The target is an HTH-type FeoC domain-containing transcriptional regulator from Coxiellaceae, and the sequence here may cover just one domain. The site is mostly helical, with strands alongside, and mixes hydrophobic side chains with charged ones.

Target sequence: MLLSLKDFLKKRKTISLQELTSYFCKNPQIIRCMLEHWIRKGKVSRLIIKSVSCNNNKRCQSCLSQISETYQWIDKQT

The binder is an antibody Fv with a heavy chain (HC) and a light chain (LC), each numbered sequentially.

Starting design: VH: EVQLVESGGGLVQPGRSLRLSCTASGFSILYVFISWVRQAPGKGLEWVAEILSDGDEAHTEYAESVKGRFTISRDDSKSIVYLQMNSLRTEDTALYYCTRAGMLPVPGGGYSYSAMDVWGKGTTVTVSS VL: DIQMTQSPSSVSASVGDRVTITCRASQSISNYLNWYQQKPGKAPKLLIYAASTLYSGVPSRFSGSGSGTDFTLTISSLQPEDFASYFCQQNLRYPLTFGGGTKVEME

Predicted structure:
């Protein structure tokens, strides 16, 4: 699974954890562990994308933080 | 209970070999990092080797100081990780810990992160004439 | 390789003191920084991971901060059980590397 995960990410360049868990039909923690290995090898980076949804109130603003876990293939360049 | 127990340490002469064992209980050694970390007497911590297995493939990494001399391996059926130490040198004298790095939740981050959350008590290796 | 430089190498402190330990990476490691506590004759224990997240069961007097190259472990009010050695560790890249350690001892 480690090599097939690497190859899949190399082809897709950027993919969410949700899509990876759906494709491989594995527990998210298993996928994360495998990705951690490829991060340490310098092949993959983890991107935590935080989106903020704010209520538009005249007197106060409340914001809800949304977090997306995305993984990116690192292309080596000279 | 999650536990790691090291064994196989001892006193050996330079140039000889030892095999350390790390017996895991309370968890599967698949899909987790198992590492060896050593500590020379009165010194700091040094990462030595690591193995990650998915049952089909096992990926290994080594510190430069032990590469070519040490081999990390596993026996999934016995839940044991081994460290074969060949061509031992006096500078390999240390207390050798087995560690597990699990995927730990990061609150507010929405993701998980690997850190060495389980340590054994260690097994002592002394390389001396 | 990523070298971890930890300072001070030792500190003498009293119960109730605020203790600050620093760790510097030779290149950016983002938040891939862990802190461990080691008492004499014992194995290390995880305190903080991902630079600032407290491990389960760790008292709130411990806190971690920093990102990139400069990291700090703070003990807000030192307790008798906190006299120990502390190590930082990066896990962004192989080889995994530890700082040299900081011994916190009774004044």
């Amino acid at each position: 699974m480690l090599l097939s995960l690497k190859d899949f990410l190399k082809k897709r360049k950027t993919i969410s954890l949700q899509e990876l868990t759906s494709y491989f039909c594995k527990n998210p923690q298993i996928i994360r562990c495998m990705l951690e290995h490829w991060i340490r090898k310098g092949k993959v980076s983890r991107l935590i994308i935080k989106s903020v949804s704010c209520n538009n109130n005249k007197r106060c603003q409340s914001c809800l933080s949304q977090i997306s876990e995305t993984y990116q293939w690192i292309d080596k360049q000279t | 209970e999650v536990q790691l127990v090291e064994s196989g340490g001892g006193l050996v002469q330079p140039g000889r070999s030892l095999r350390l064992s790390c017996t895991a209980s309370g968890f599967s050694i698949l899909y987790v990092f198992i590492s060896w970390v050593r500590q020379a007497p009165g010194k700091g911590l040094e990462w030595v080797a690591e193995i990650l297995s998915d049952g089909d493939e096992a990926h290994t990494e080594y510190a430069e100081s032990v590469k070519g001399r040490f081999t990390i391996s596993r026996d999934d059926s016995k839940s044991i990780v081994y460290l074969q130490m060949n061509s031992l040198r006096t500078e390999d004298t240390a207390l050798y810990y087995c560690t597990r790095a699990g995927m730990l939740p990061v609150p507010g981050g929405g993701y998980s992160y690997s850190a060495m959350d389980v340590w054994g008590k260690g097994t002592t290796v002394t390389v001396s004439s | 390789d990523i070298q971890m430089t930890q300072s001070p190498s030792s500190v003498s402190a009293s119960v109730g003191d605020r203790v600050t330990i620093t760790c510097r990476a030779s290149q950016s490691i983002s938040n891939y920084l862990n802190w461990y506590q080691q008492k004499p004759g014992k194995a290390p224990k995880l305190l903080i991971y991902a630079a600032s997240t407290l491990y389960s069961g760790v008292p709130s007097r411990f806190s971690g901060s920093g990102s990139g190259t400069d990291f700090t472990l703070t003990i807000s009010s030192l307790q008798p059980e906190d006299f120990a050695s502390y190590f930082c560790q990066q896990n962004l890249r192989y080889p995994l590397t530890f700082g040299g350690g900081t011994k916190v001892e009774m004044e």

Every structure and binding outcome described here is a computational prediction, not a measurement. Binder residues carry an HC or LC label, and unlabelled residues belong to the target.

At the start, HC Y31, HC F33 and HC L52 cover a patch that includes target L2, I30, C33, M34 and H37. Target R40 forms a salt bridge with HC E50 and hydrogen bonds with HC S114 and the backbone of LC Y94, while CDR-H3 reaches across to the strands. Each mutant is built on and compared with the baseline, meaning the best design so far.

With the starting design as the baseline, HC M103->W + HC S114->K sharply lowers predicted affinity. In CDR-H3, HC M103 lies against target R32 and C33, and HC S114 hydrogen-bonds to R40. The mutant cannot be placed reliably on the target. A lysine near R40 could be repelled and a tryptophan could crowd the helix, but the pair does not separate these effects.

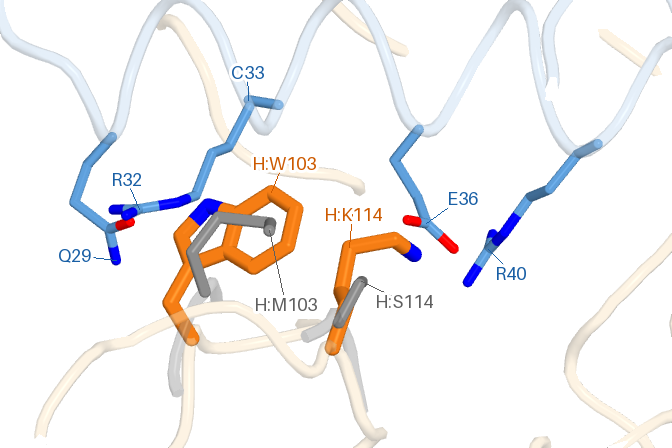
HC M103->W + HC S114->K, with old side chains in gray, new ones in orange, and target Q29, R32, C33, E36 and R40 in blue. Dashes in these pictures mark polar contacts in a single prediction; the text goes by what most predictions agree on, which may be fewer bonds.

The sequence containing HC V32->S + HC F33->W is predicted to bind far more loosely. In CDR-H1, HC V32 only grazes target C33, whereas HC F33 nestles among C33, E36, H37 and R40. No dependable complex emerges. The larger ring may not fit, or losing the valine may unsettle the loop.

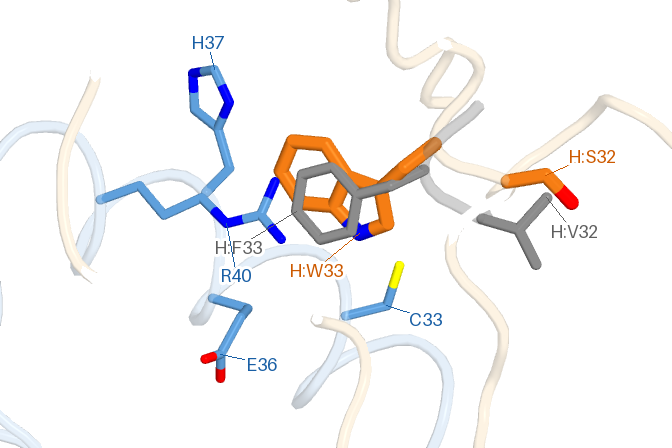
HC V32->S + HC F33->W beside target C33, E36, H37 and R40.

Under HC E57->W + HC G109->L, the modelled interface becomes stronger. In CDR-H2, HC E57 brushes target L3, and the tryptophan finds no lasting contact. In CDR-H3, HC G109 skims I48 and I67, and the leucine skims only I67. HC D54 also stops packing against M34. These contacts do not explain the gain. Both mutations enter the baseline.

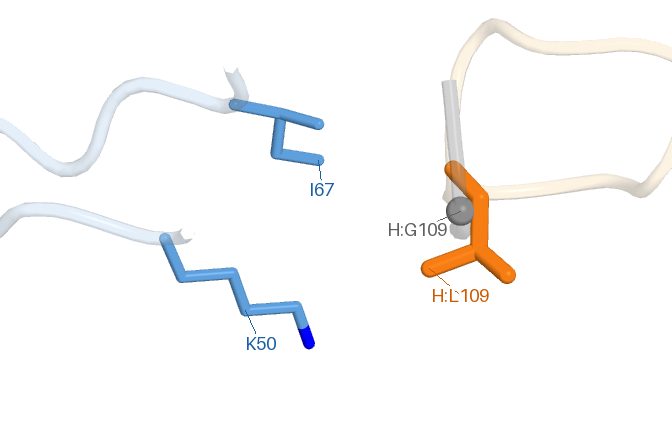
HC G109->L near target K50 and I67.

HC D54->N + HC Y111->L renders the binder about as sticky as the baseline in the prediction. HC D54 hydrogen-bonds to the backbone of target M1 and L2, which asparagine scarcely reaches. At HC 111, leucine keeps the packing against I48 and adds E69. A loss and a gain may cancel, and neither mutation is kept.

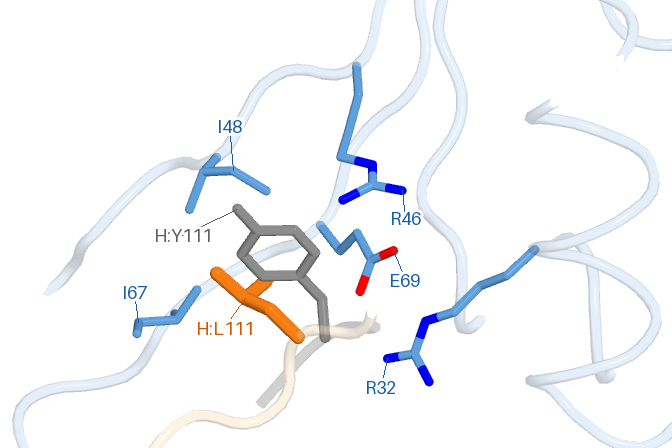
HC Y111->L among target R32, R46, I48, I67 and E69.

Against the baseline, HC L52->D greatly lowers predicted affinity. This CDR-H2 leucine sits against target L2, M34 and H37, and with aspartate there is no trustworthy placement of the binder. Burying a charge against a largely hydrophobic patch probably costs too much, since the carboxylate must shed water for little in return.

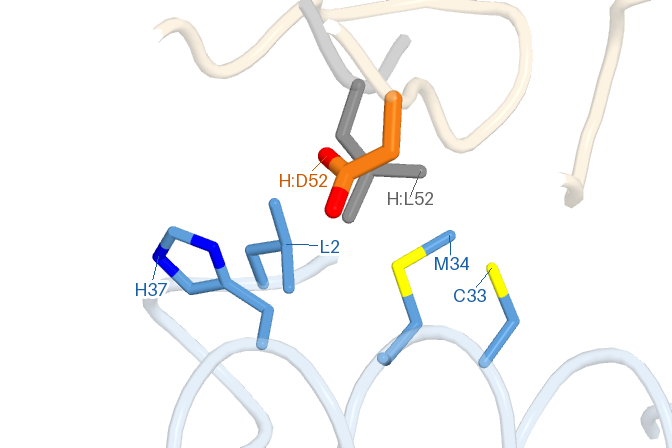
HC L52->D with target L2, C33, M34 and H37.

The sequence containing HC G108->S is predicted to bind more tightly. The glycine just reaches target I67, and the serine has no consistent partner. Further along CDR-H3, HC S114 trades packing against E36 for backbone and side-chain hydrogen bonds to it, while HC G110 loses its backbone bond to R32. Serine is less flexible than glycine, so it may act by reshaping the loop. The mutation is carried forward.

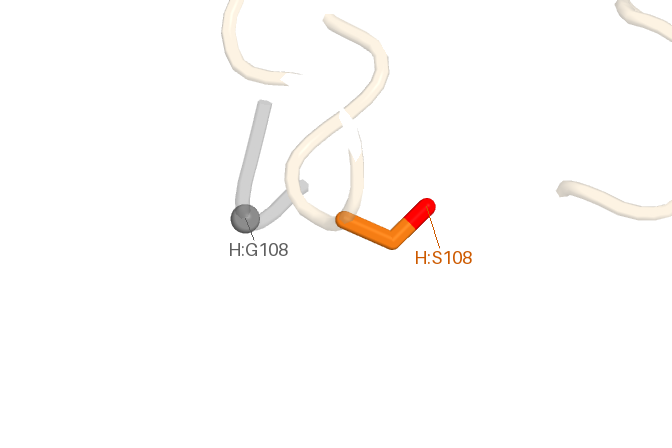
HC G108->S, with no target residue near enough to be drawn.

Under HC D56->K + HC Y111->T, the interface is expected to become stronger. HC D56 hardly meets target M1, and the lysine holds no steady contact. In this baseline, HC Y111 rests on R46, I48 and E69. Threonine keeps I48 and hydrogen-bonds to R32 and E69. Target R46 gains a hydrogen bond from the HC S112 backbone and loses the one from LC Y32. A small hydroxyl side chain plausibly suits this charged area, although the charge reversal at HC 56 may contribute. Both mutations join the baseline.

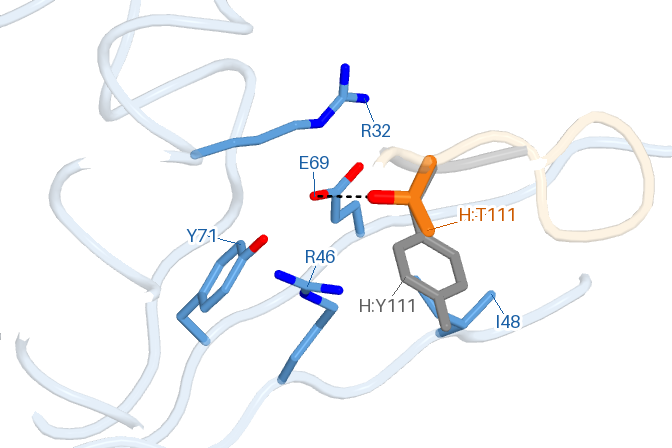
HC Y111->T among target R32, R46, I48, E69 and Y71.

HC G110->N leaves the modelled binder roughly as sticky as before. The glycine lies at the fringe of target R32, I67 and E69, and asparagine settles against I67. Target R46 switches its hydrogen bond from HC S112 back to LC Y32. The added packing seems to bring little, and the glycine stays.

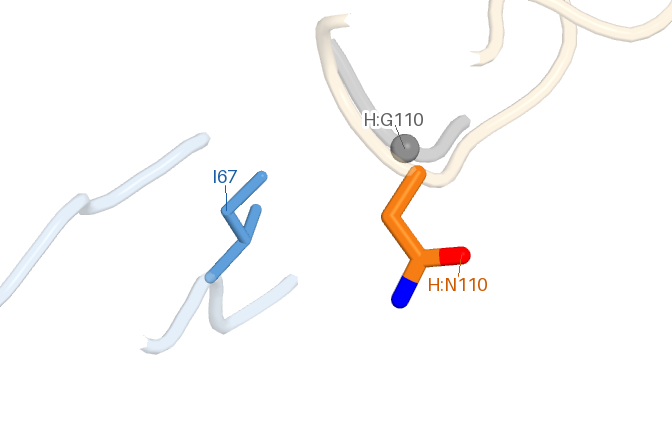
HC G110->N next to target I67.

Relative to the baseline, HC L52->H + HC S114->G lowers computed affinity by a wide margin. Histidine packs against target C33 and M34 but gives up the leucine's hold on L2 and H37. Glycine keeps the backbone bond to E36 but has no hydroxyl to offer E36 and R40. Either loss could account for the drop.

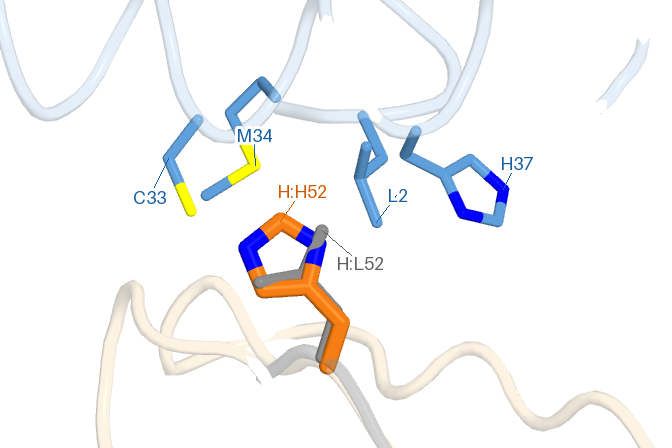
HC L52->H beside target L2, C33, M34 and H37.

The sequence containing HC L52->E is predicted to bind much more loosely. Glutamate only skirts target L2, C33, M34 and H37, and other packing goes too, including HC Y31 against M1 and HC E61 against K41. Its extra length over aspartate offers no rescue, which suggests that the patch needs a nonpolar partner.

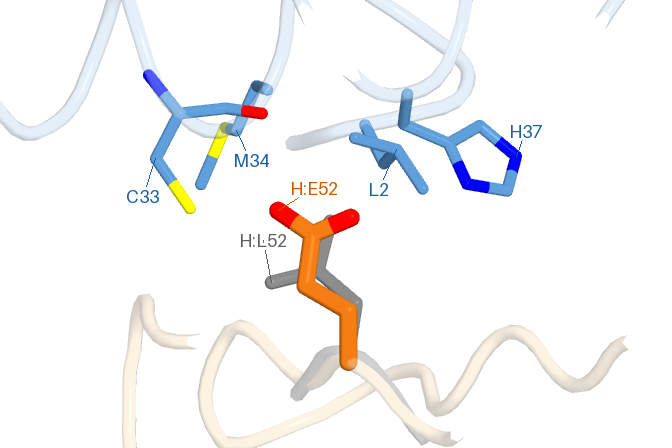
HC L52->E near target L2, C33, M34 and H37.

Under HC Y113->G + LC L96->H, the predicted interface becomes far weaker. Glycine removes the ring that lies against target R46, and HC T111 loses its hydrogen bond to R32. In CDR-L3, histidine keeps the leucine's packing against R40 and adds a hydrogen bond. A new bond does not guarantee a gain: the lost ring, a looser CDR-H3 or a polar group confined beside R40 may outweigh it.

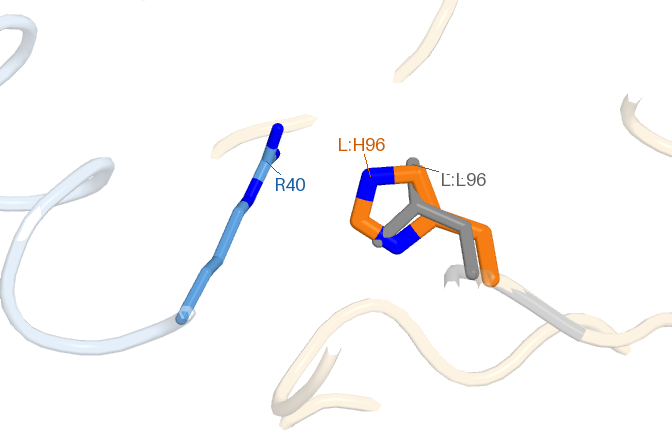
LC L96->H next to target R40.

HC Y31->F makes the binder no more or less sticky to any clear degree in the prediction. Phenylalanine still covers target I30 and M34, though the contact with M1 lapses. The ring appears to do the work, with little need for the hydroxyl. The baseline keeps tyrosine.

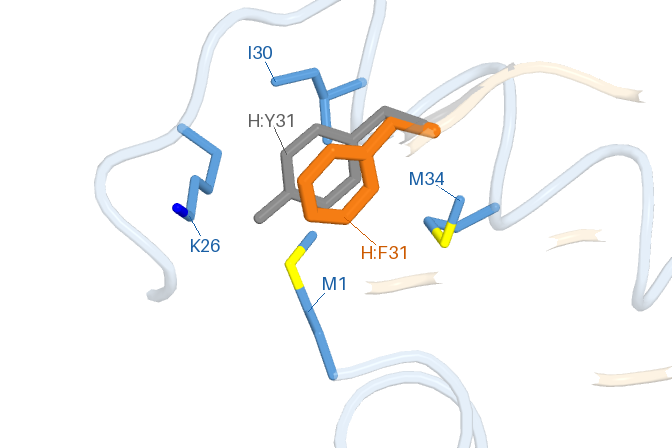
HC Y31->F with target M1, K26, I30 and M34.

Compared with the baseline, HC G110->W + HC S114->Y steeply lowers predicted affinity. Tryptophan makes only glancing contact with target R46. Tyrosine packs against C33 and E36 but forfeits the serine's hydrogen bonds to E36 and R40, and HC F33 comes away from R40. Bulk seems a poor substitute for those bonds, though the tryptophan may share the blame.

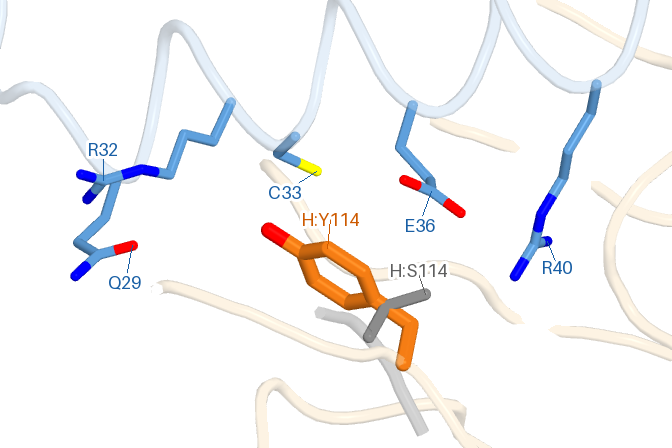
HC S114->Y among target Q29, R32, C33, E36 and R40.

The sequence containing HC D54->M + LC Y32->E is expected to bind far more loosely. Methionine exchanges the aspartate's bonds to the backbone of target M1 and L2 for packing against M34, which HC Y31 and HC L52 no longer cover. In CDR-L1, the tyrosine lightly touches I39 and R46, while glutamate forms a salt bridge with R46 but sits close to the like-charged E36. Disturbed packing and repulsion are both plausible causes.

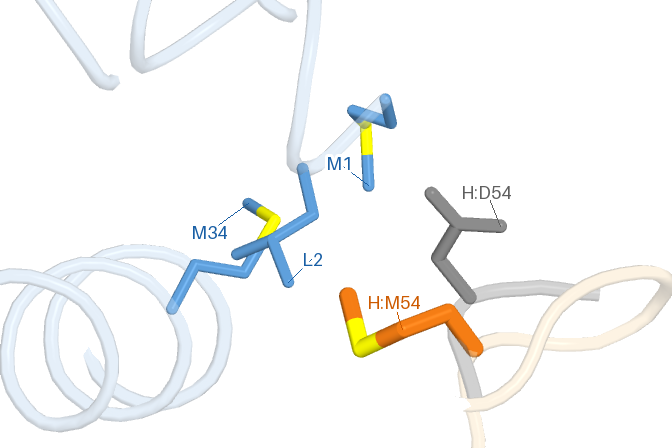
HC D54->M beside target M1, L2 and M34.

Under HC Y113->E, the modelled interface becomes weaker. Packing against target R46 gives way to a salt bridge, but this glutamate also lands near E36. The hydrogen bonds from HC T111 to R32 and from the HC S112 backbone to R46 disappear. The salt bridge apparently cannot repay the repulsion and the lost contacts.

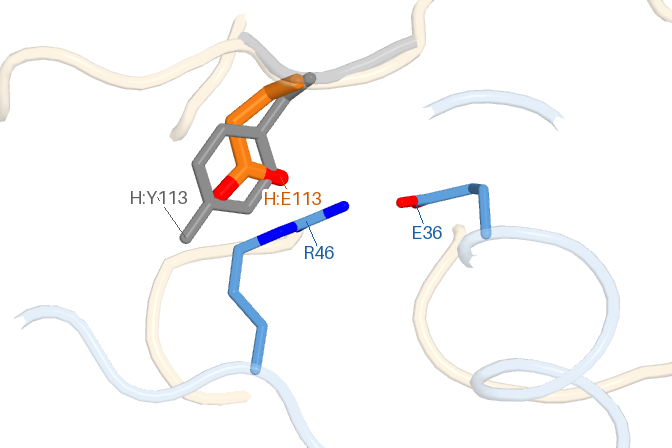
HC Y113->E with target E36 and R46.

HC L52->G is predicted to render the binder much less sticky. Without a side chain, the position loses target L2, M34 and H37, and HC F33 slips off E36 and R40. Glycine adds no charge, so the leucine's packing itself seems to matter, perhaps partly by bracing the nearby ring.

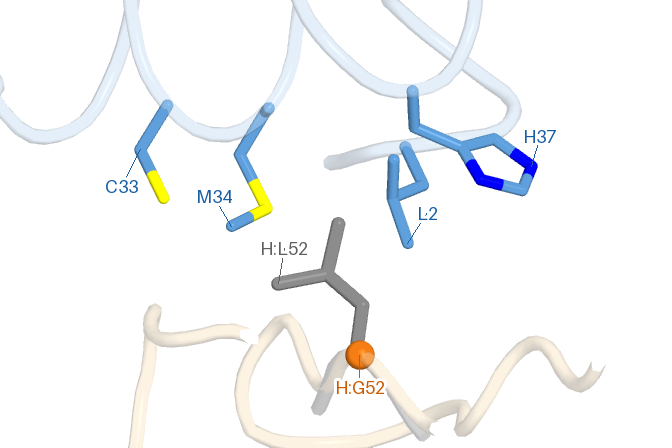
HC L52->G near target L2, C33, M34 and H37.

The best design overall carries HC D56->K + HC E57->W + HC G108->S + HC G109->L + HC Y111->T. Its predicted binding is far better than that of the starting design, and its interface is modelled with confidence.

Final design: VH: EVQLVESGGGLVQPGRSLRLSCTASGFSILYVFISWVRQAPGKGLEWVAEILSDGKWAHTEYAESVKGRFTISRDDSKSIVYLQMNSLRTEDTALYYCTRAGMLPVPSLGTSYSAMDVWGKGTTVTVSS VL: DIQMTQSPSSVSASVGDRVTITCRASQSISNYLNWYQQKPGKAPKLLIYAASTLYSGVPSRFSGSGSGTDFTLTISSLQPEDFASYFCQQNLRYPLTFGGGTKVEME

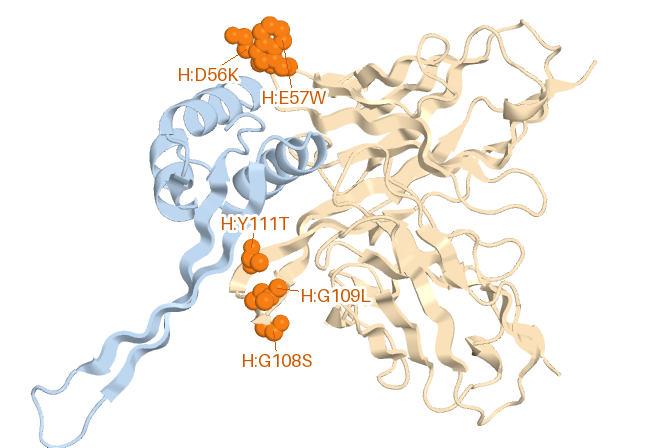
The whole final complex, with the target in pale blue, the binder in pale orange and the side chains that differ from the start as orange spheres.

For this target, the predictions favor hydrophobic cover over the patch around M34. That means leucine at HC 52, an aromatic ring at HC 31 (tyrosine or phenylalanine) and probably phenylalanine at HC 33. The favored design also surrounds target R40 with HC E50, LC Y94 and LC L96, and pairs K41 with HC E61. A small hydroxyl side chain at HC 114 links E36 and R40. Every mutant replacing that serine fares far worse, although each carries a second mutation.

Toward the strands, the predictions favor serine at HC 108, tyrosine at HC 113 against R46, and threonine at HC 111 bonding to R32 and E69. The threonine is favored together with HC K56, and HC W57 together with HC L109, so their individual shares are unknown.

The predictions argue against putting an acid at HC 52 or removing its side chain, and, less directly, against extra bulk at HC 33, HC 103 or HC 114. They also discourage pairing target R46 with a glutamate from HC 113 or LC 32, because E36 lies close by.